The target is a protein from an unclassified Candidatus Bathyarchaeota archaeon that contains a threonyl-tRNA synthetase editing domain. Its site consists of strands and an adjoining loop, mixing hydrophobic and charged side chains.

Target: MVRISHGKLWPSWQLPPARLTRLPWAVRVKRLSTSHLRRWALRLLLIHASRFWWRIRGPARGLAVKDDPEPEEADLKDVVVCFTAVEKGDGVFHAELVNKAKGEVLKFAERIGCRRVVVYPYAHLSTELARPETALVVLKAFEEALRAEGLVVIRSPFGYYKEFLLHCKGHPLSEAFREIRP

Starting nanobody: QVQLQESGGGLVQAGGSLRLSCTASGRTLIYYSVGWFRQAPGKDREFVAAIGLDPSDTDNAGSVKGRFTISRDNAKNTVYLQMNSLKPEDTAVYYCAAIAGFRSTSESEYKYWGQGTQVTVSS

Backbone model:
């Protein structure tokens, strides 16, 4: 079971997820393209789950922004869980990022034949997180964009300490990571 | 906390129709499945119908299949139970209930309950 908290991001068995993206620039910075100038993204980990359950335990410490804590608990079967991290950036391309992220979720959902999606805030996907206010705005826009495509969407509340259970179906297409840049 | 309010109950002659409404306050129902349950005097509460997050995802008890239709209007934060061809056996207090996530026929899975509305079908 993995919990998300802004300020206590890692369980004891998990290394900090994005430390390597801040290590020497050699990985991507030397390219002659403009890709090193794009410092922000939406990061998505898509999992086709036979079961996904969460329950809010309380507000995250030190976080001034509050989402509505509803639903406080959900127990879902046969769903795409979209673990989502919103990264900080110098420019604001929220609509473009959301539109591209939506496209990736649609492809994944259609490929596996599942129209039920959870947007689940998950800070562990990045060390370059947007401010909470920005993250919440983007998460809400993403939820609405997915719903507008006819998907059945639940967004798990942002800014809360939660417990969860996840049973990934484990078929060859059941997991995908996507980094969405403008 | 979701607060549910039923309305639309009353007295009707056999063969008639009623539409029950279940309206939520304080919270939106877009993340909730809603079920209708009923309890006749001296009997256990029983499942009637449920609707999932997808409006087309519905289930009806066998005793009301073809006669009752459950629907939802998320813009009005309301779930409806259209009851046609009513029989005296349909006389009961009707309760709506909500759960975050997928619908169920088991009343024990529903966390939030309305106070009930009386439906009486005269012969």
């Amino acid at each position: 079971m993995v919990r998300i908290s802004h300020g206590k991001l890692w369980p004891s068995w998990q290394l900090p997820p994005a430390r390597l993206t801040r290590l020497p620039w050699a990985v991507r910075v030397k390219r002659l393209s403009t890709s090193h100038l794009r410092r922000w993204a939406l990061r998505l980990l898509l999992i086709h789950a036979s079961r996904f359950w969460w329950r809010i335990r309380g507000p995250a410490r030190g976080l001034a922004v509050k989402d509505d804590p509803e639903p406080e608990e959900a127990d879902l079967k046969d769903v795409v869980v979209c673990f989502t991290a919103v990264e900080k950036g110098d420019g604001v391309f929220h609509a473009e990022l959301v539109n591209k992220a939506k496209g990736e979720v649609l492809k994944f959902a259609e490929r596996i034949g599942c129209r039920r999606v959870v947007v689940y805030p998950y800070a562990h996907l990045s060390t370059e997180l947007a401010r909470p206010e920005t993250a919440l705005v983007v998460l809400k826009a993403f939820e609405e964009a997915l719903r507008a495509e006819g998907l059945v969407v639940i967004r798990s509340p942002f800014g809360y300490y939660k417990e969860f259970l996840l049973h990934c179906k484990g078929h060859p297409l059941s997991e995908a990571f996507r980094e969405i840049r403008p | 906390q979701v607060q549910l309010q039923e309305s639309g109950g009353g007295l009707v002659q056999a063969g008639g129709s009623l539409r029950l409404s279940c309206t939520a306050s304080g919270r939106t129902l877009i993340y909730y499945s809603v079920g209708w349950f009923r309890q006749a005097p001296g009997k256990d509460r029983e499942f009637v119908a449920a609707i999932g997050l997808d409006p087309s995802d519905t289930d009806n008890a066998g005793s009301v299949k073809g006669r009752f239709t459950i629907s939802r209007d998320n813009a009005k934060n309301t779930v409806y139970l259209q009851m046609n061809s009513l029989k005296p056996e349909d006389t009961a207090v009707y309760y709506c209930a909500a759960i975050a996530g997928f619908r169920s026929t088991s009343e024990s899975e529903y966390k939030y309950w309305g106070q009930g509305t009386q439906v009486t079908v005269s012969s």

Numbering is sequential along each chain, and every change is to the nanobody. All structures here are computed, and all outcomes are inferred from them rather than measured.

## Design 1

Binder Arg27 and Tyr32 in CDR1 bond to target Glu70. In CDR3, Ala100 rests against target Pro71 and Ala74, and Lys111 pairs with target Glu73. Would predicted binding suffer from Arg27 to Asp, Tyr32 to Met, Ala100 to Tyr and Lys111 to Tyr?

Prediction: Yes, severely. No reliable pose emerges. Losing two positive charges beside an acidic surface may contribute, but no single change can be blamed. The start remains the working design.

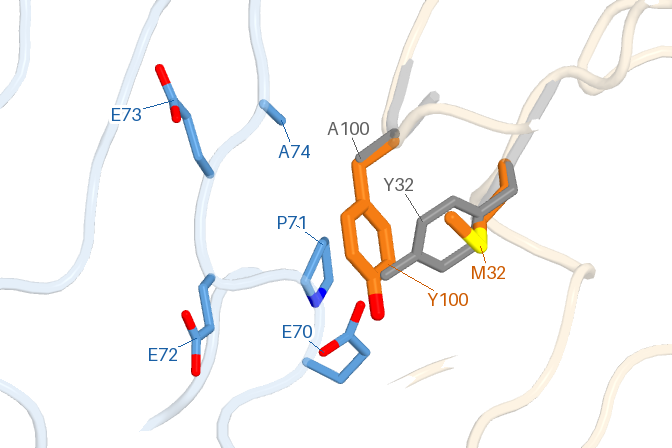
Ala100 to Tyr and Tyr32 to Met, overlaid on the earlier pose near target Glu70 to Ala74, with old side chains gray, new ones orange and target residues blue. Here and below, any dashes link polar atoms that lie close in one sampled model; some don't hold up in repeat predictions, and the text doesn't count them.

## Design 2

Ser104 in CDR3 makes no lasting contact. What does Ser104 to Glu do to the complex's predicted strength?

Prediction: It strengthens it. Glu104 only grazes target Lys77, so general charge attraction may be responsible. This becomes the working design.

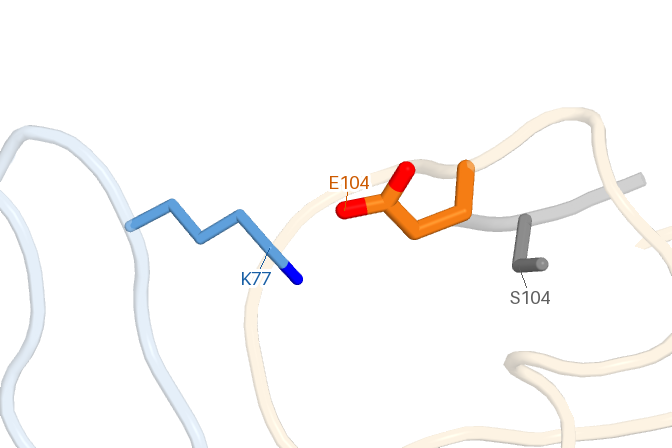
Ser104 to Glu, with target Lys77.

## Design 3

Tyr31 touches target Pro71, Glu143 and Ile154, while Gly101 brushes target Leu76 and Ile154. In CDR2, Leu53 meets target Val152 and Asp54 is free. With Tyr31 to His, Leu53 to Trp, Asp54 to Val and Gly101 to Trp, is the nanobody predicted to match the working design?

Prediction: No, it falls far short, with no trustworthy placement. Two tryptophans may crowd the interface.

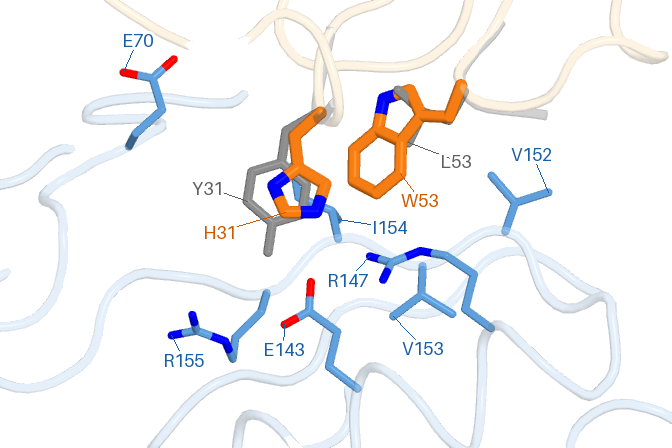
Tyr31 to His and Leu53 to Trp, overlaid on the earlier pose near target Glu143, Val152 and Ile154.

## Design 4

Leu53 contacts target Val152, Glu109 pairs with target Lys77, and Asp54 and Arg103 lack steady partners. How would you categorise the predicted effect of Leu53 to Ile, Asp54 to Ser, Arg103 to Tyr and Glu109 to Asp?

Prediction: Affinity-enhancing. Ile53 meets target Ile154, Asp109 keeps the salt bridge, and Ser54 stays free. Target Arg116 gains a backbone hydrogen bond from Tyr103 and a salt bridge from Glu104. Binder Phe102 reaches target Ile154, while Tyr31 leaves it and Glu143. Removing a positive charge near Arg116 may help, though credit belongs to the set. All four changes carry forward.

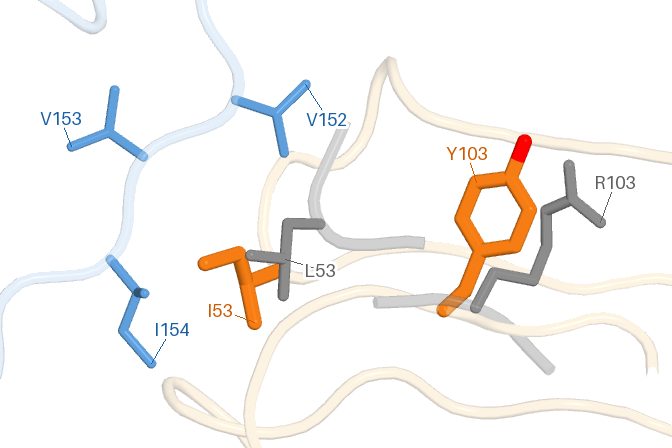
Leu53 to Ile and Arg103 to Tyr, with target Val152, Val153 and Ile154.

## Design 5

Tyr31 now lies against target Glu70 and Pro71, Asp57 skims target Val152, and Tyr103 bonds to target Arg116. Phe102 nestles among target Leu76, Val79, Arg116, Val152 and Ile154. Do Tyr31 to Val, Asp57 to Glu, Phe102 to Tyr and Tyr103 to Arg raise or lower predicted affinity?

Prediction: They lower it sharply. Without a dependable pose, the cause is unclear.

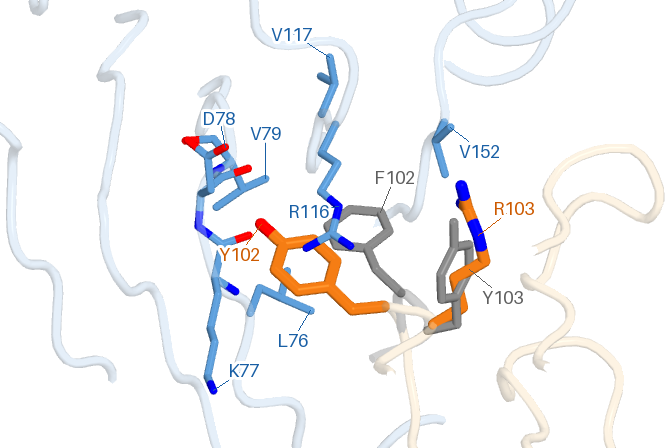
Phe102 to Tyr and Tyr103 to Arg, overlaid on the earlier pose near target Leu76, Val79 and Arg116.

## Design 6

Phe102 occupies that largely hydrophobic pocket. Would Phe102 to Leu hurt predicted binding?

Prediction: Yes, badly. The nanobody shifts, Leu102 meets target Lys77 instead, and Tyr103 loses its bond to target Arg116. Leucine probably cannot fill the pocket as the flat ring does.

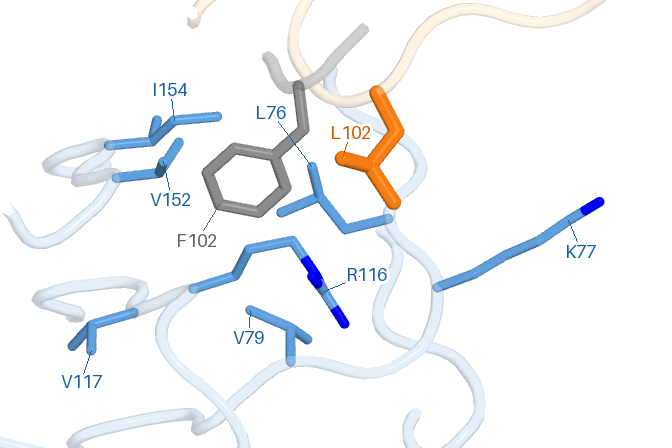
Phe102 to Leu, with target Leu76, Lys77, Val79 and Arg116.

## Design 7

Tyr31 and Ala100 flank target Pro71, Phe102 fills the pocket, and Asp109 pairs with target Lys77. What do Tyr31 to Asn, Ala100 to Val, Phe102 to Tyr and Asp109 to Asn do to modelled binding?

Prediction: They weaken it greatly. Asn31 and Val100 still touch Pro71, but Tyr102 misses target Val79 and Ile154. Salt bridges to target Lys77, Arg116 and Glu73 vanish, suggesting widespread loosening.

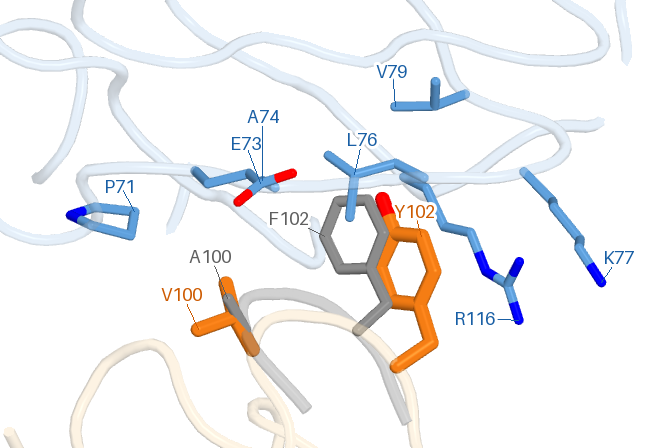
Phe102 to Tyr and Ala100 to Val, with target Pro71, Ala74, Leu76 and Arg116.

## Design 8

Tyr32 lies against target Glu70 and hydrogen-bonds to it. Is Tyr32 to His expected to bind at least as well as the working design?

Prediction: No, it falls short. His32 hardly reaches Glu70, probably because it is shorter.

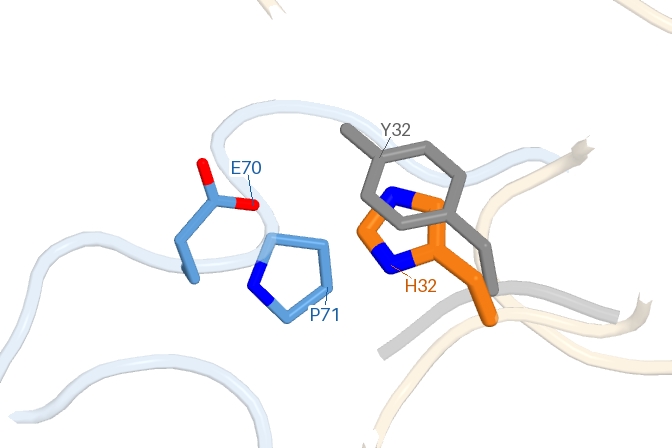
Tyr32 to His, with target Glu70 and Pro71.

## Design 9

Gly101 lightly touches target Leu76 and Ile154. In the model, is Gly101 to Ser affinity-enhancing, affinity-reducing or affinity-neutral?

Prediction: Roughly neutral. Ser101 hydrogen-bonds to target Asp75's backbone and Tyr31 regains target Glu143 and Ile154, perhaps offsetting the loss of both Tyr103's and Glu104's bonds to target Arg116. The working design keeps glycine.

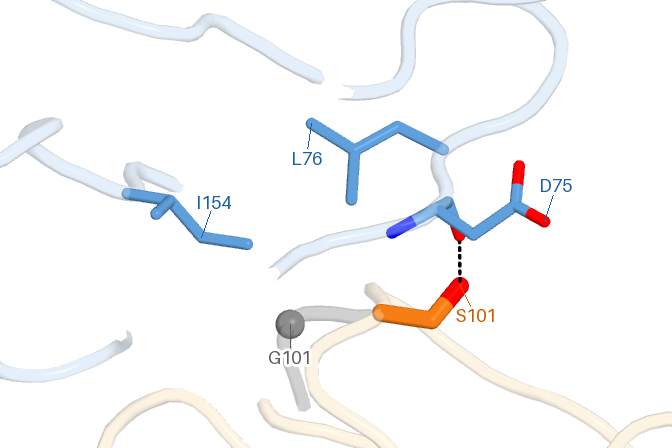
Gly101 to Ser, with target Asp75, Leu76 and Ile154.

## Design 10

At the same spot beside target Leu76 and Ile154, does Gly101 to Met gain or lose predicted affinity?

Prediction: It loses affinity. Met101 leans on target Asp75 and Ala100 bonds to that residue's backbone, but both Arg116 bonds and Asp109's bridge to target Lys77 disappear. The side chain probably displaces CDR3.

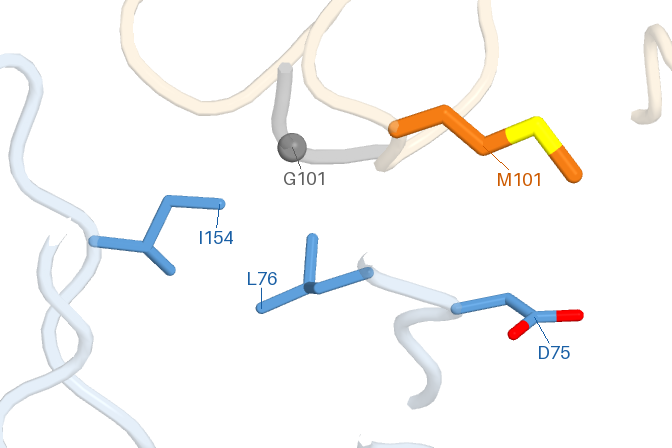
Gly101 to Met, with target Asp75, Leu76 and Ile154.

## Design 11

Arg27 forms salt bridges with target Glu70 and Glu72. Would predicted binding suffer from Arg27 to Leu?

Prediction: No, it would improve. Leu27 scarcely contacts Glu70 and Tyr32 loses its hydrogen bond, but binder Thr28 now bonds to Glu70 through backbone and side chain. These bonds may outweigh exposed salt bridges. Leu27 joins the working design.

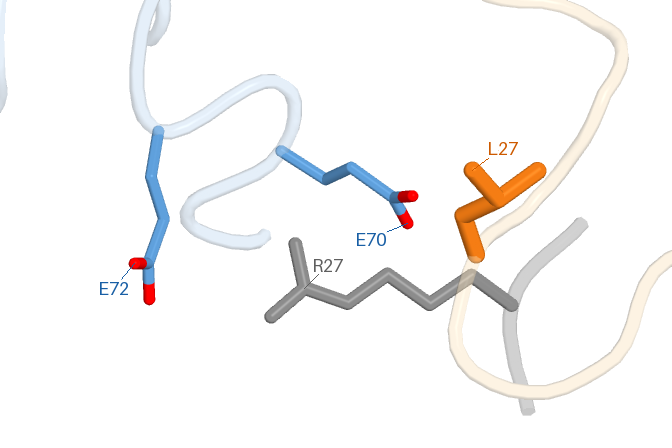
Arg27 to Leu, with target Glu70 and Glu72.

## Design 12

Gly101 still brushes target Leu76 and Ile154. How does Gly101 to Ala affect the complex's computed strength?

Prediction: It weakens it. Ala101 grazes target Asp75 and Leu76. New bonds form elsewhere, but both links to target Arg116 break again. Even a methyl group seems to reshape the loop, without serine's compensating hydroxyl.

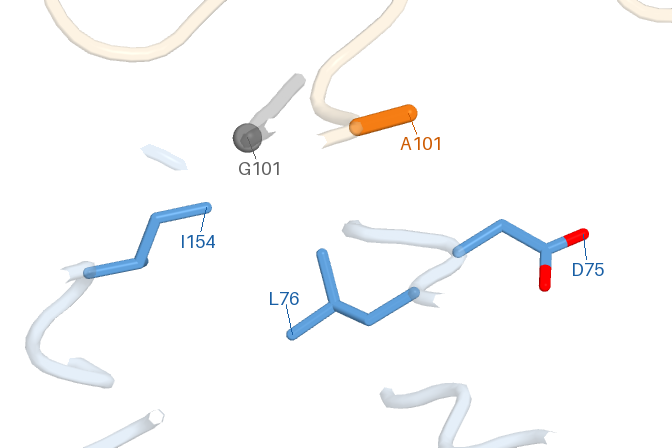
Gly101 to Ala, with target Asp75, Leu76 and Ile154.

## Design 13

Phe102 touches target Leu76, Val79, Arg116, Val152 and Ile154. Does Phe102 to Tyr alone keep pace with the working design in predicted binding?

Prediction: No, it falls far behind. Tyr102 hydrogen-bonds to the backbone of target Val117 and Val152 but loses Ile154. Burying a hydroxyl may be costly, though the contacts do not explain so large a drop.

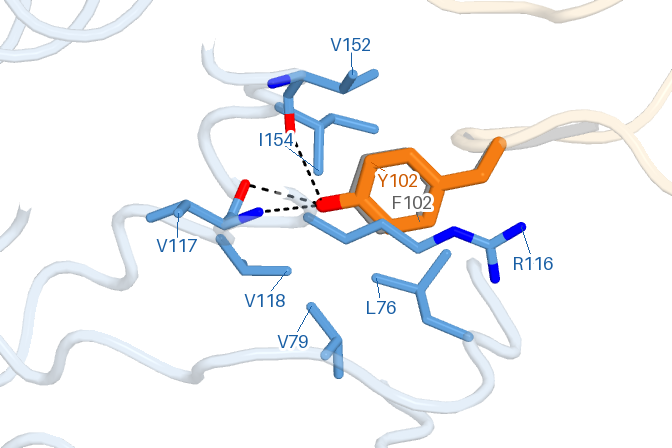
Phe102 to Tyr, with target Leu76, Val79, Arg116, Val117, Val152 and Ile154.

## Design 14

Ala100 sits against target Pro71 and Ala74. How would you class Ala100 to Leu by predicted affinity?

Prediction: Strongly affinity-reducing. No convincing pose remains, suggesting too little room for leucine.

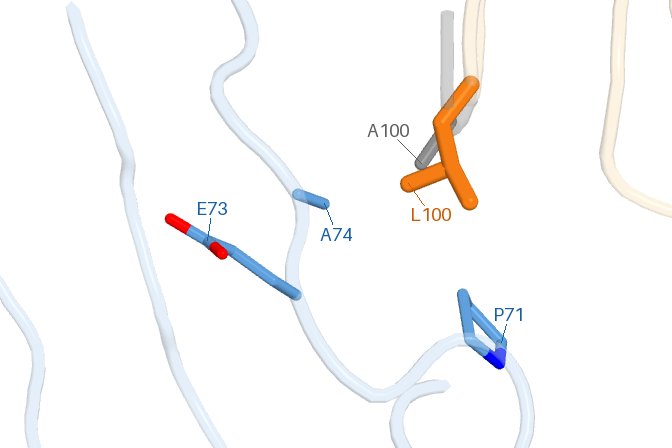
Ala100 to Leu, with target Pro71, Glu73 and Ala74.

## Design 15

Leu27 skims target Glu70, Tyr31 covers target Glu70 and Pro71, Phe102 fills the pocket, and Lys111 pairs with target Glu73. Is predicted affinity gained or lost with Leu27 to Lys, Tyr31 to Trp, Phe102 to Glu and Lys111 to His?

Prediction: Much is lost, and the placement becomes uncertain. A charge in the hydrophobic pocket is a plausible cause, but is not isolated here.

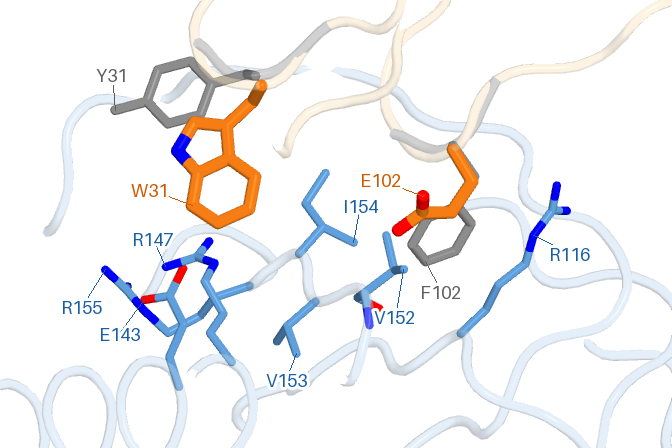
Phe102 to Glu and Tyr31 to Trp, overlaid on the earlier pose near target Arg116, Glu143, Val152 and Ile154.

## Design 16

Tyr31 rests on target Glu70 and Pro71. Would Tyr31 to Ala harm modelled binding?

Prediction: Yes. Ala31 keeps Pro71 but loses Glu70, suggesting that the ring supplies useful packing.

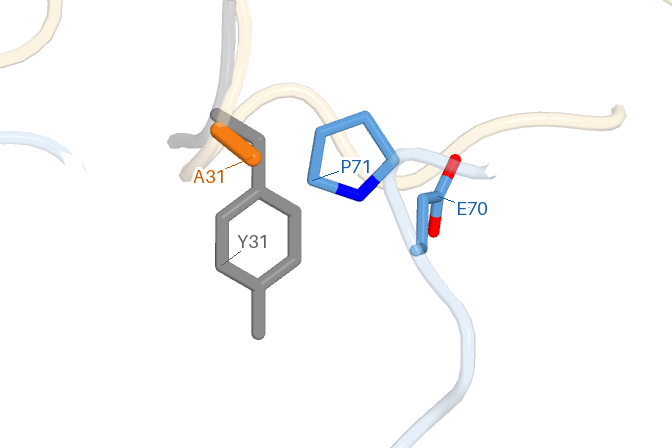
Tyr31 to Ala, with target Glu70 and Pro71.

## What the target wants

Design 11 is the best overall, predicted to bind far better than the start. It carries Arg27 to Leu, Leu53 to Ile, Asp54 to Ser, Arg103 to Tyr, Ser104 to Glu and Glu109 to Asp.

Final nanobody: QVQLQESGGGLVQAGGSLRLSCTASGLTLIYYSVGWFRQAPGKDREFVAAIGISPSDTDNAGSVKGRFTISRDNAKNTVYLQMNSLKPEDTAVYYCAAIAGFYETSESDYKYWGQGTQVTVSS

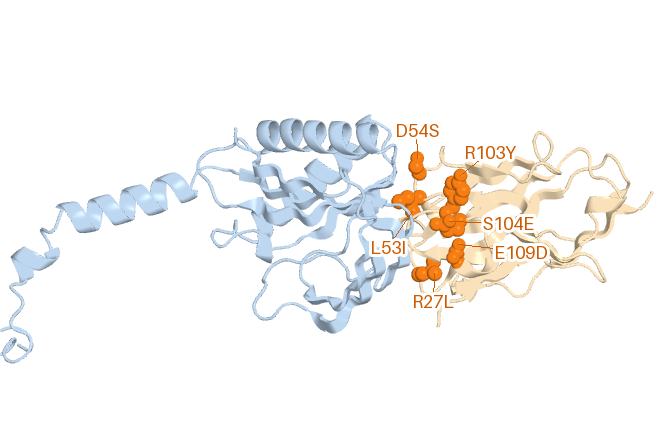
The final complex, with the target pale blue, the binder pale orange and side chains that differ from the start as orange spheres.

The predictions favor phenylalanine at binder position 102, in the pocket of target Leu76, Val79, Arg116, Val152 and Ile154, with hydrophobic Ile53 alongside. They favor small neighbors: alanine at 100 and glycine at 101, where serine is tolerated.

Around this core, the best design pairs binder Glu104 with target Arg116, Asp109 with target Lys77 and Lys111 with target Glu73, while Tyr103's backbone also holds Arg116. At target Glu70 and Pro71, the predictions favor tyrosines at 31 and 32 and hydrogen bonds from Thr28, with leucine preferred over arginine at 27.

They argue against leucine or tyrosine at 102, bulk at 100, nonpolar side chains at 101 and smaller residues at 31 or 32.